Editing a nanobody against a Rhodospirillales toxin

The target, a toxin from Rhodospirillales or possibly one domain of it: MDGIAEYIARDNPSRGFSFVAEIQGTLHLLAENPLAGRDRSEIKEGLRSFPHGNYVVFYRPLPDGIVVLRVIHGSRDHKRMF

The starting nanobody, numbered sequentially along its chain: QVQLVESGGGLAQAGGSLRLSCAASGRTDGLGIMAWFRQPPGKEREFVAAGYASNGSPYYADSVKGRFTISRDNAKNTVYLQMNSLKPEDTAVYYCAAWARPSPDSPDFYSYWGQGTQVTVSS

Co-folded model of the target and the binder:
Amino acid sequence: MDGIAEYIARDNPSRGFSFVAEIQGTLHLLAENPLAGRDRSEIKEGLRSFPHGNYVVFYRPLPDGIVVLRVIHGSRDHKRMF
Amino acid sequence: QVQLVESGGGLAQAGGSLRLSCAASGRTDGLGIMAWFRQPPGKEREFVAAGYASNGSPYYADSVKGRFTISRDNAKNTVYLQMNSLKPEDTAVYYCAAWARPSPDSPDFYSYWGQGTQVTVSS
């Protein structure tokens, strides 16, 4: 669980630690239920997405959790960011 | 520290409607995301819908979007799932779930699950 917070901070340079704390519940949902997000293989193989507020969490399932790749505002063209 | 109790399941005809409720009690002040999952017969549990206490739009699995509506009454700490245009493939045990810290100082989040409520949709 601790590694998820570090991944977000490292992978989302426009976000501070308080944003990480706000979405931790959603990330734990995804870590326990990796297939809860929408399959986004049309963007990149293995990619899934799950919204949080006005943002979308992009992640990849792991055998025992997830890895978060990006957190992107819902109005952006997500395809260009992968 | 959080208890969830589902109700409202039962038998419905295809095309019909049911409304599920999930009442939360205990330490409910830290609940952010609450969700509905379902487990169809012989299948793995799958995500249905999620809702937030604050400013986020609800999120739905593609299979239920447009037919199901999640809503939340924060004063009652209760989450609802309005299920319209029911199909036989909606037959499942429906679970309410929440993610929260067991105390304000806890470094860990815990998942809390109800016992589930059976929904059966006949053709």

Every structure here, and every gain, loss or lack of change in binding, is a computed estimate rather than a measurement.

What happens when the starting nanobody, the first template, takes I33→V in CDR1 and F109→Y in CDR3? Predicted affinity decreases. I33 rests against target T26, L29 and F50, whereas the shorter valine touches only G25. Y109 keeps the phenylalanine's contacts with target Q24, G25 and H28 and adds a hydrogen bond to the backbone of A21. The lost hydrophobic packing at position 33 is the likelier cause, though the edits are not tested separately.

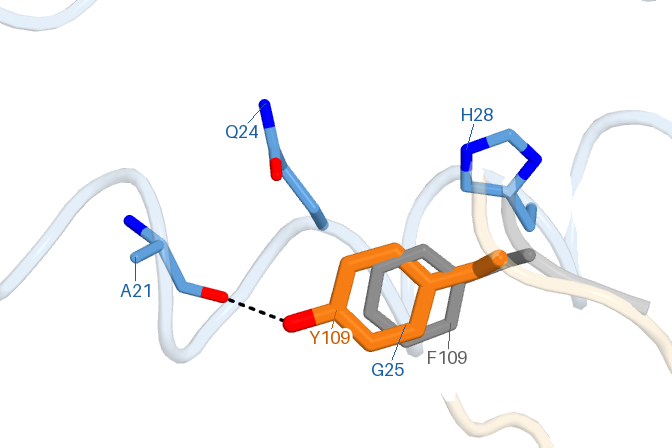
F109→Y beside target A21, Q24, G25 and H28, with the old side chain gray, the new one orange and the target's residues blue. Dashes in these pictures mark polar contacts in a single prediction; a bond that most other predictions lack is treated as absent in the text.

How does a candidate with W99→N and R101→K, both in CDR3, fare? It is predicted to weaken binding greatly, and no reliable bound arrangement emerges. In the template, W99 lies against target G25, H28 and L29 and hydrogen-bonds to E32, while R101 only grazes Q24. Asparagine cannot supply the broad surface of an indole, which plausibly explains the loss.

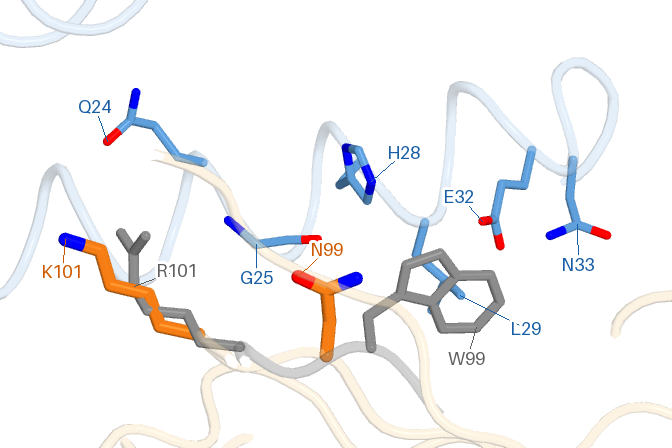
W99→N and R101→K with target Q24, G25, H28, L29, E32 and N33.

What follows from Y52→Q in CDR2 together with R101→Q and F109→Y in CDR3? This combination is predicted to diminish binding. Q52 still touches target H52 but lacks the tyrosine's hydrogen bond to the P51 backbone, and Q101 has no lasting contact. Y109 again bonds to the backbone of target A21, and binder S54 gains a bond to E22. These mixed changes do not single out a cause.

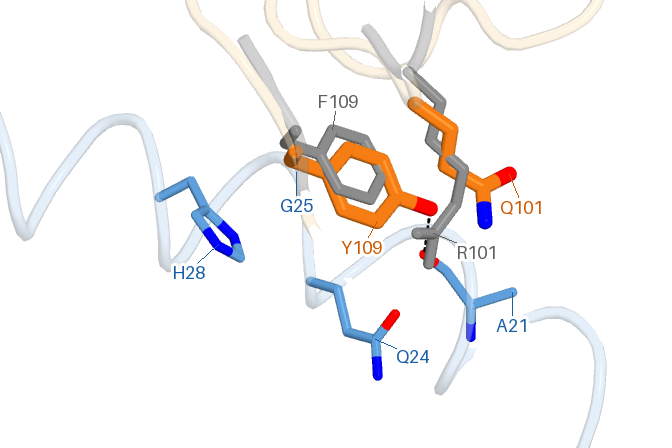
F109→Y and R101→Q near target A21, Q24, G25 and H28.

What if Y52→Q is paired with P107→L in CDR3? Predicted affinity increases, and this candidate becomes the template. In place of the tyrosine's backbone bond, Q52 hydrogen-bonds to target T26 and H52, as suits an amide that can both donate and accept. L107 reaches target A21, where proline made no stable contact, and binder D108 gains a bond to H28. Either edit could be responsible.

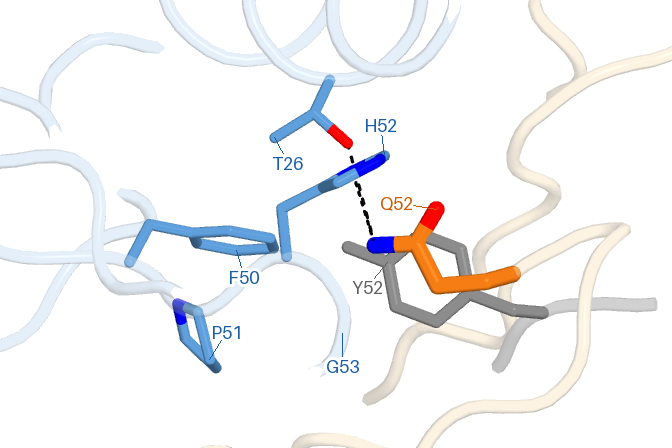
Y52→Q among target T26, F50, P51, H52 and G53.

What is the effect of A53→I in CDR2 with L107→Y and F109→Y in CDR3? They are predicted to strengthen binding, and all are carried forward. Where leucine touches only target A21, Y107 spreads over M1, A5, F17, V20, A21 and Q24, a largely nonpolar patch suited to a broad ring. Y109 adds its bond to the A21 backbone, while binder I33 loses contact with G25. Position 53 stays clear of the target with either residue, so the CDR3 tyrosines seem the likelier contributors.

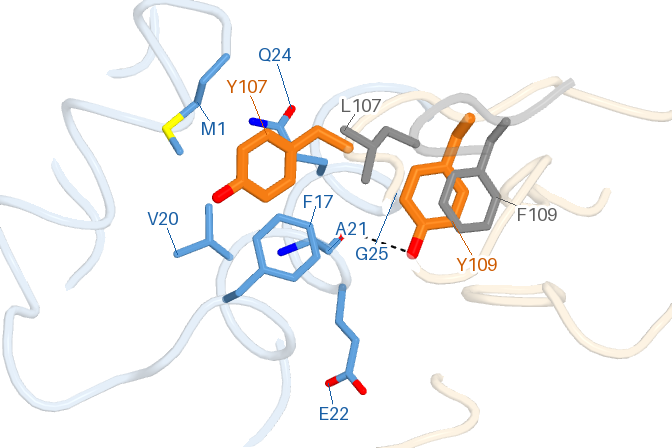
L107→Y and F109→Y with target M1, F17, V20, A21, Q24 and G25.

How do the CDR3 edits D105→I and Y109→L compare with this template? Predicted affinity decreases. D105 only brushes target F17, and isoleucine finds no partner. L109 keeps target Q24 and H28 but loses G25 and the A21 backbone bond, and binder Y107 slips off F17 and A21. New bonds from binder R45 to target N33 and from R101 to Q24 apparently do not compensate.

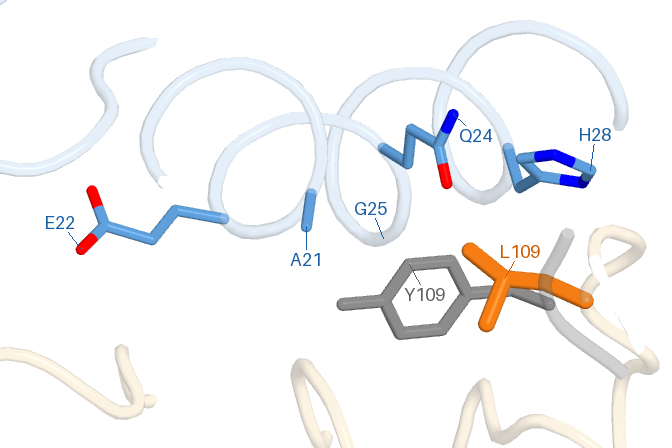
Y109→L near target A21, E22, Q24, G25 and H28.

What comes of N55→T in CDR2 with D105→G and Y107→P in CDR3? A large drop in affinity is predicted. T55 scarcely reaches target G53, which N55 lies against, and G105 makes no lasting contact. Proline forfeits the whole patch that Y107 covers. Binder Y109 also loses its bond to target A21, and F37 leaves L29. Removing the ring is the most visible cost, although glycine and proline may also reshape the loop.

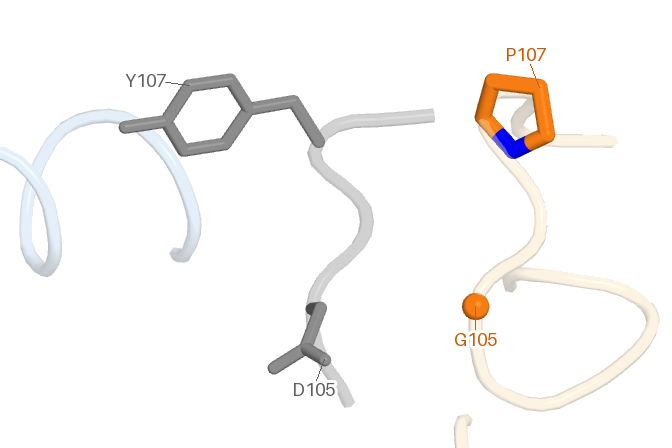
Y107→P and D105→G, with the old binder laid onto the new pose and no target residue close enough to draw.

How does the template respond to Q52→W in CDR2 and Y109→L in CDR3? The pair is predicted to weaken binding. Despite its bulk, W52 makes no stable contact, and the glutamine's bonds to target T26 and H52 disappear. L109 again loses target G25 and the A21 bond, and binder Y107 again leaves F17 and A21. That repetition suggests Y109 helps seat its neighbor.

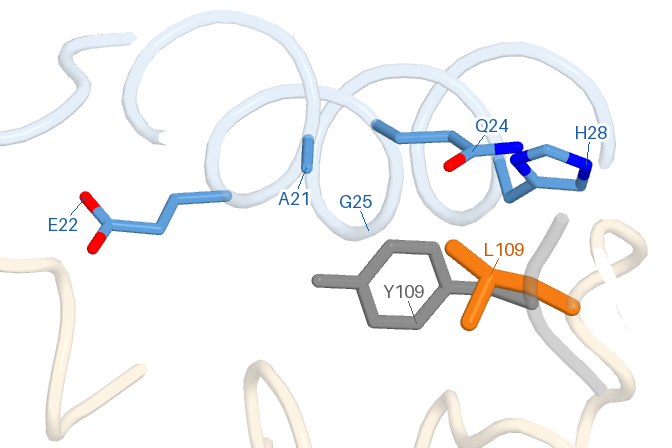
Y109→L alongside target A21, Q24, G25 and H28.

What do R101→E, P104→S and S111→G do in CDR3? Predicted affinity falls sharply, and the complex cannot be modelled with confidence. In the template, R101 and P104 just brush target A21 and F17, respectively, while S111 hydrogen-bonds to E32. Glycine removes that hydroxyl, glutamate puts negative charge near target E22, and losing proline may loosen the loop. Any of these could matter.

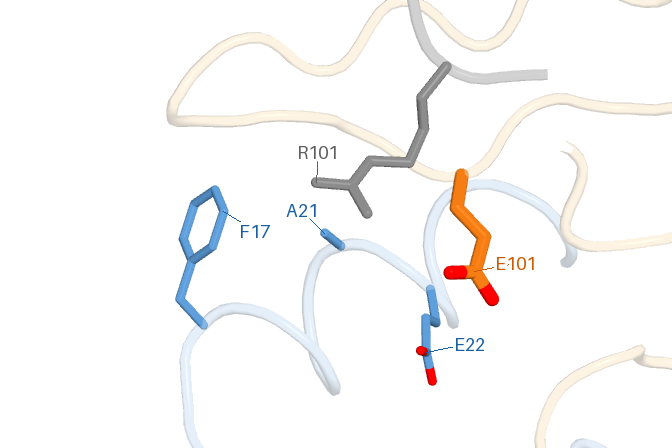
R101→E near target F17, A21 and E22, with the variant laid onto the earlier design's pose.

What is the result of Y59→M in CDR2 and Y109→F in CDR3? They are predicted to diminish binding. Methionine keeps the tyrosine's contacts with target F50 and P51 and adds packing against G37 and R38, but loses the hydrogen bond to the R38 backbone. F109 retains its packing without the A21 bond, and binder F37 leaves target L29. Both edits remove a bonding hydroxyl, so their shares are unclear.

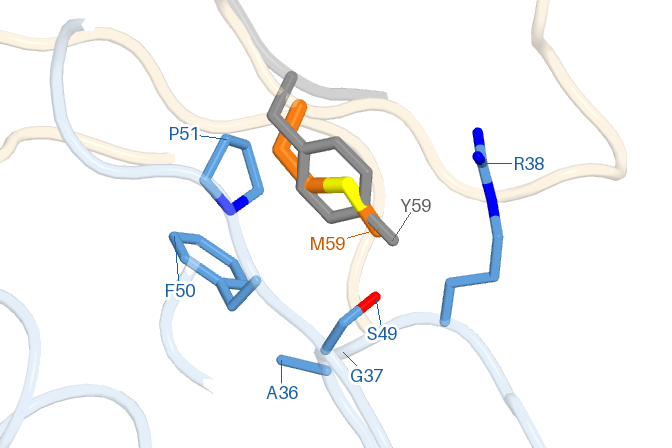
Y59→M beside target G37, R38, F50 and P51.

What about G30→L in CDR1 with Y59→F in CDR2? This candidate is predicted to boost binding and becomes the template. F59 gives up the bond to the target R38 backbone and fits against G37, R38, F50 and P51, suggesting that this site can do without the hydroxyl. Binder Q52 stops packing against target H52. Neither glycine nor leucine at position 30 holds a contact, but an indirect effect on CDR1 remains possible.

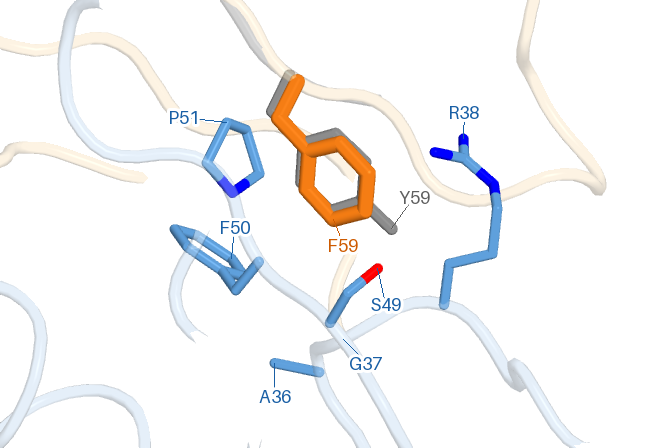
Y59→F beside target G37, R38, F50 and P51.

What happens with I33→N in CDR1 and Y109→M in CDR3? Predicted affinity decreases steeply. Polar N33 abandons the hydrophobic contacts of isoleucine with target L29 and F50. M109 keeps target Q24, G25 and H28 but loses A21. Binder W99 shifts toward target G25, letting go of H28 and its bond to E32, and Q52 loses its bond to T26. The disturbance seems to spread well beyond the edited residues.

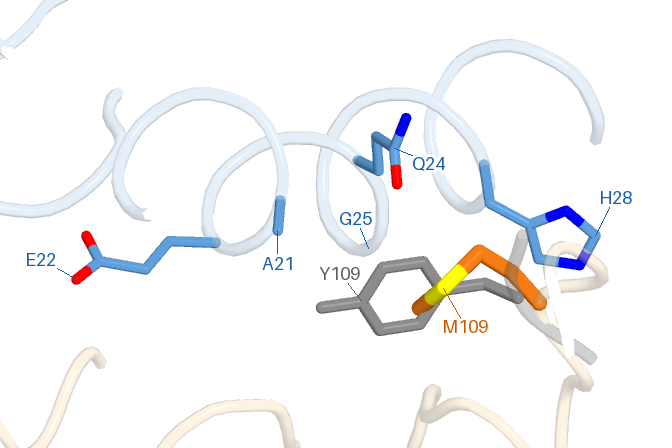
Y109→M with target A21, E22, Q24, G25 and H28.

How does a candidate carrying Y107→T and S111→G in CDR3 perform? It is predicted to weaken binding. Threonine seems too short for target F17, V20, A21 and Q24, which Y107 covers. G111 remains just within reach of target E32 but lacks the serine's hydrogen bond, and the bond from binder Q52 to T26 also goes.

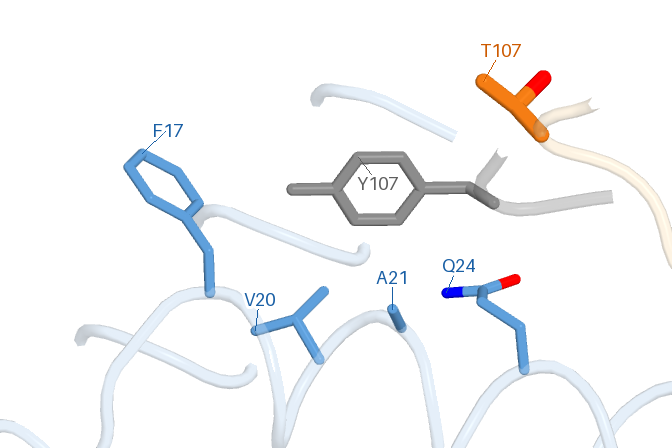
Y107→T near target F17, V20, A21 and Q24.

Where do F59→Y in CDR2 and Y107→P in CDR3, both returns to starting residues, leave the design? Predicted affinity drops markedly. Y59 regains the bond to the target R38 backbone while losing G37. P107 again leaves the patch around target F17 uncovered, and binder Q52 loses its T26 bond. Since Y59 served in earlier templates, proline probably accounts for more of the decrease.

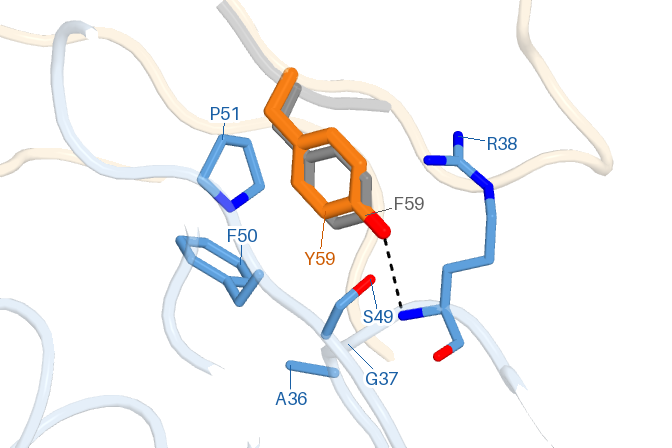
F59→Y with target G37, R38, F50 and P51.

What do S54→E and F59→I in CDR2 do alongside Y107→D in CDR3? They are predicted to diminish binding greatly. S54 hydrogen-bonds to target E22, whereas glutamate makes no contact and may be repelled by it. I59 holds target F50 and P51 but not G37 or R38. D107 only skims target Q24 and H28, its short, charged side chain being a poor match for the nonpolar patch.

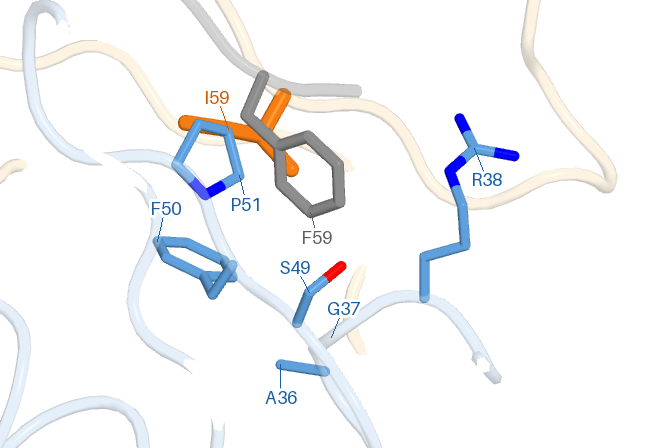
F59→I near target G37, R38, F50 and P51.

How do W99→M and S106→A in CDR3 affect the template? A large decrease in affinity is predicted. Methionine lies against target G25, H28 and L29 but cannot replace the indole's hydrogen bond to E32. Binder Y107 also loses target V20 and Q24, and Q52 loses T26. Position 106 has no lasting contact before or after, which points to the missing tryptophan as the probable cause.

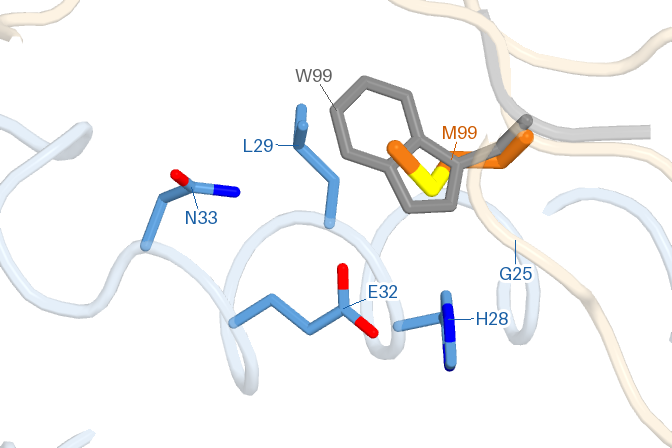
W99→M with target G25, H28, L29, E32 and N33.

What follows from A50→T and F59→L in CDR2 with Y107→F in CDR3? The candidate is predicted to weaken binding substantially. T50 presses on target F50, which alanine only grazes, but L59 loses G37 and R38. Of the tyrosine's partners, F107 retains only target A21. A ring alone may therefore not suffice at position 107, though the CDR2 edits could also shift the fit.

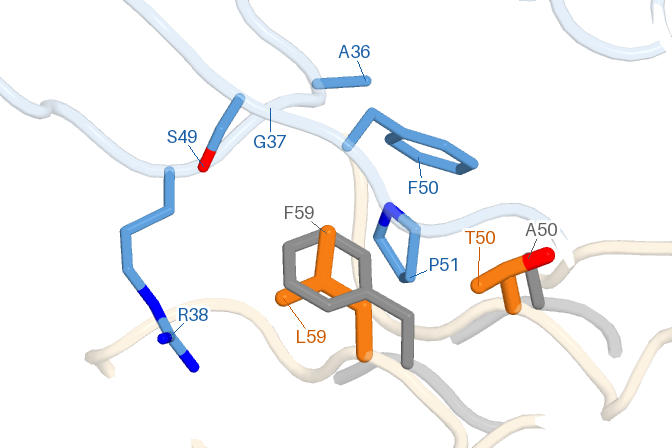
F59→L and A50→T around target G37, R38, F50 and P51.

What is the outcome of P104→S and Y109→N in CDR3? Predicted affinity decreases sharply. S104 loses the proline's faint touch on target F17, and N109 keeps none of the tyrosine's contacts with A21, Q24, G25 and H28. Binder Y107 comes away from target F17 and V20, while Q52 trades its T26 bond for one to the P51 backbone. A small polar residue apparently cannot stand in for the ring, and a looser loop may add to the cost.

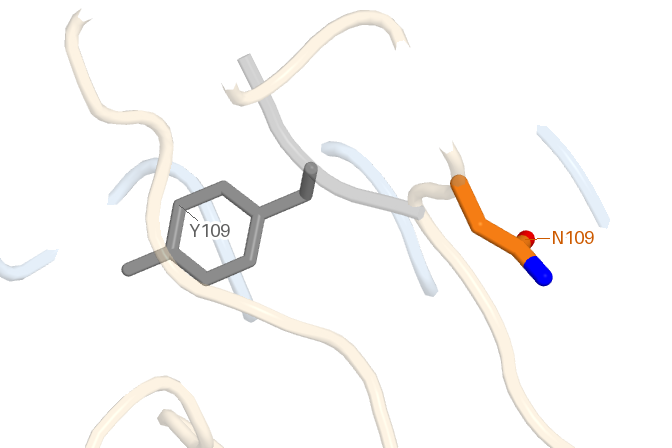
Y109→N, with the old binder laid onto the new pose and no target residue near enough to draw.

What do F59→Y in CDR2 and R101→P and Y107→L in CDR3 produce? Together they are predicted to diminish binding severely. Y59 touches only target F50 and P51, this time without bonding to R38. P101 loses the arginine's contact with target A21 and may distort the loop. L107 gives up the nonpolar patch and merely skims target Q24 and H28. New contacts from binder I33 and R45 evidently do not offset these losses.

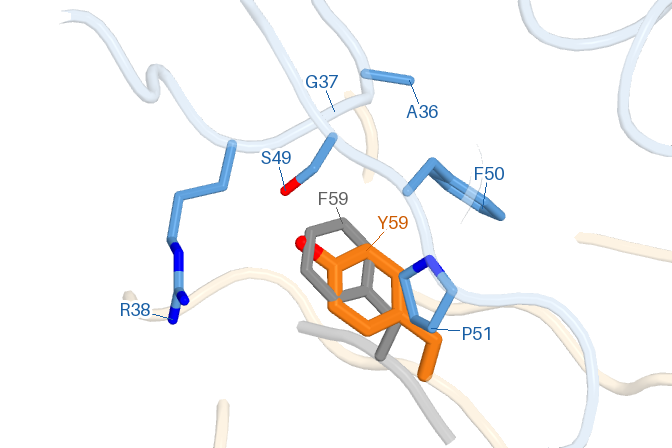
F59→Y near target G37, R38, F50 and P51.

The best design overall carries G30→L, Y52→Q, A53→I, Y59→F, P107→Y and F109→Y. Its interface is modelled with confidence, and its predicted affinity is far higher than that of the starting nanobody: QVQLVESGGGLAQAGGSLRLSCAASGRTDLLGIMAWFRQPPGKEREFVAAGQISNGSPFYADSVKGRFTISRDNAKNTVYLQMNSLKPEDTAVYYCAAWARPSPDSYDYYSYWGQGTQVTVSS

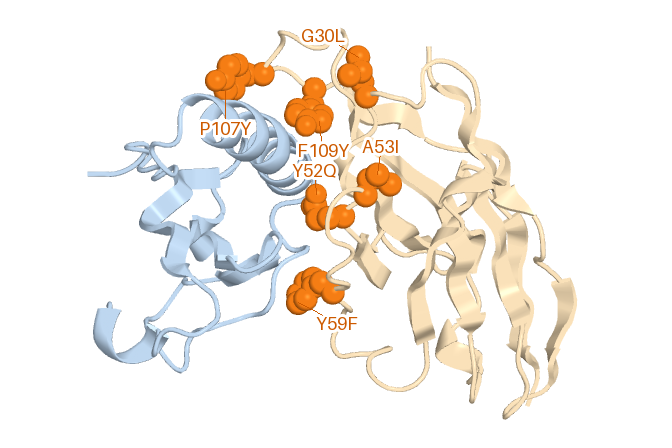
The whole final complex, with the target pale blue, the binder pale orange and the side chains that differ from the start as orange spheres.

The predictions favor large aromatic side chains in CDR3 along the target helix that runs from F17 to E32. Binder Y107 covers target F17, V20, A21 and Q24. Y109 lies over Q24, G25 and H28 and bonds to the A21 backbone, while W99 covers H28 and L29 and bonds to E32. Around target F50, the favored residues are hydrophobic: binder I33, framework F47, and F59, whose ring also spans G37, R38 and P51.

The polar partners in the favored design are binder Q52 for target T26, S54 for E22, D108 for H28 and S111 for E32. Framework D62 forms a salt bridge with target R38, although binder K65 keeps a like charge nearby. The roles of binder L30 and I53 are not explained by contacts.

The predictions disfavor replacing W99, Y107 or Y109 with smaller side chains, making position 33 shorter or polar, and putting tryptophan at 52 or an aliphatic chain at 59. Candidates that add acidic residues at 54, 101 or 107, or new prolines or glycines in CDR3, also lose predicted affinity. Because every candidate combines edits, these preferences are inferences from patterns rather than isolated effects.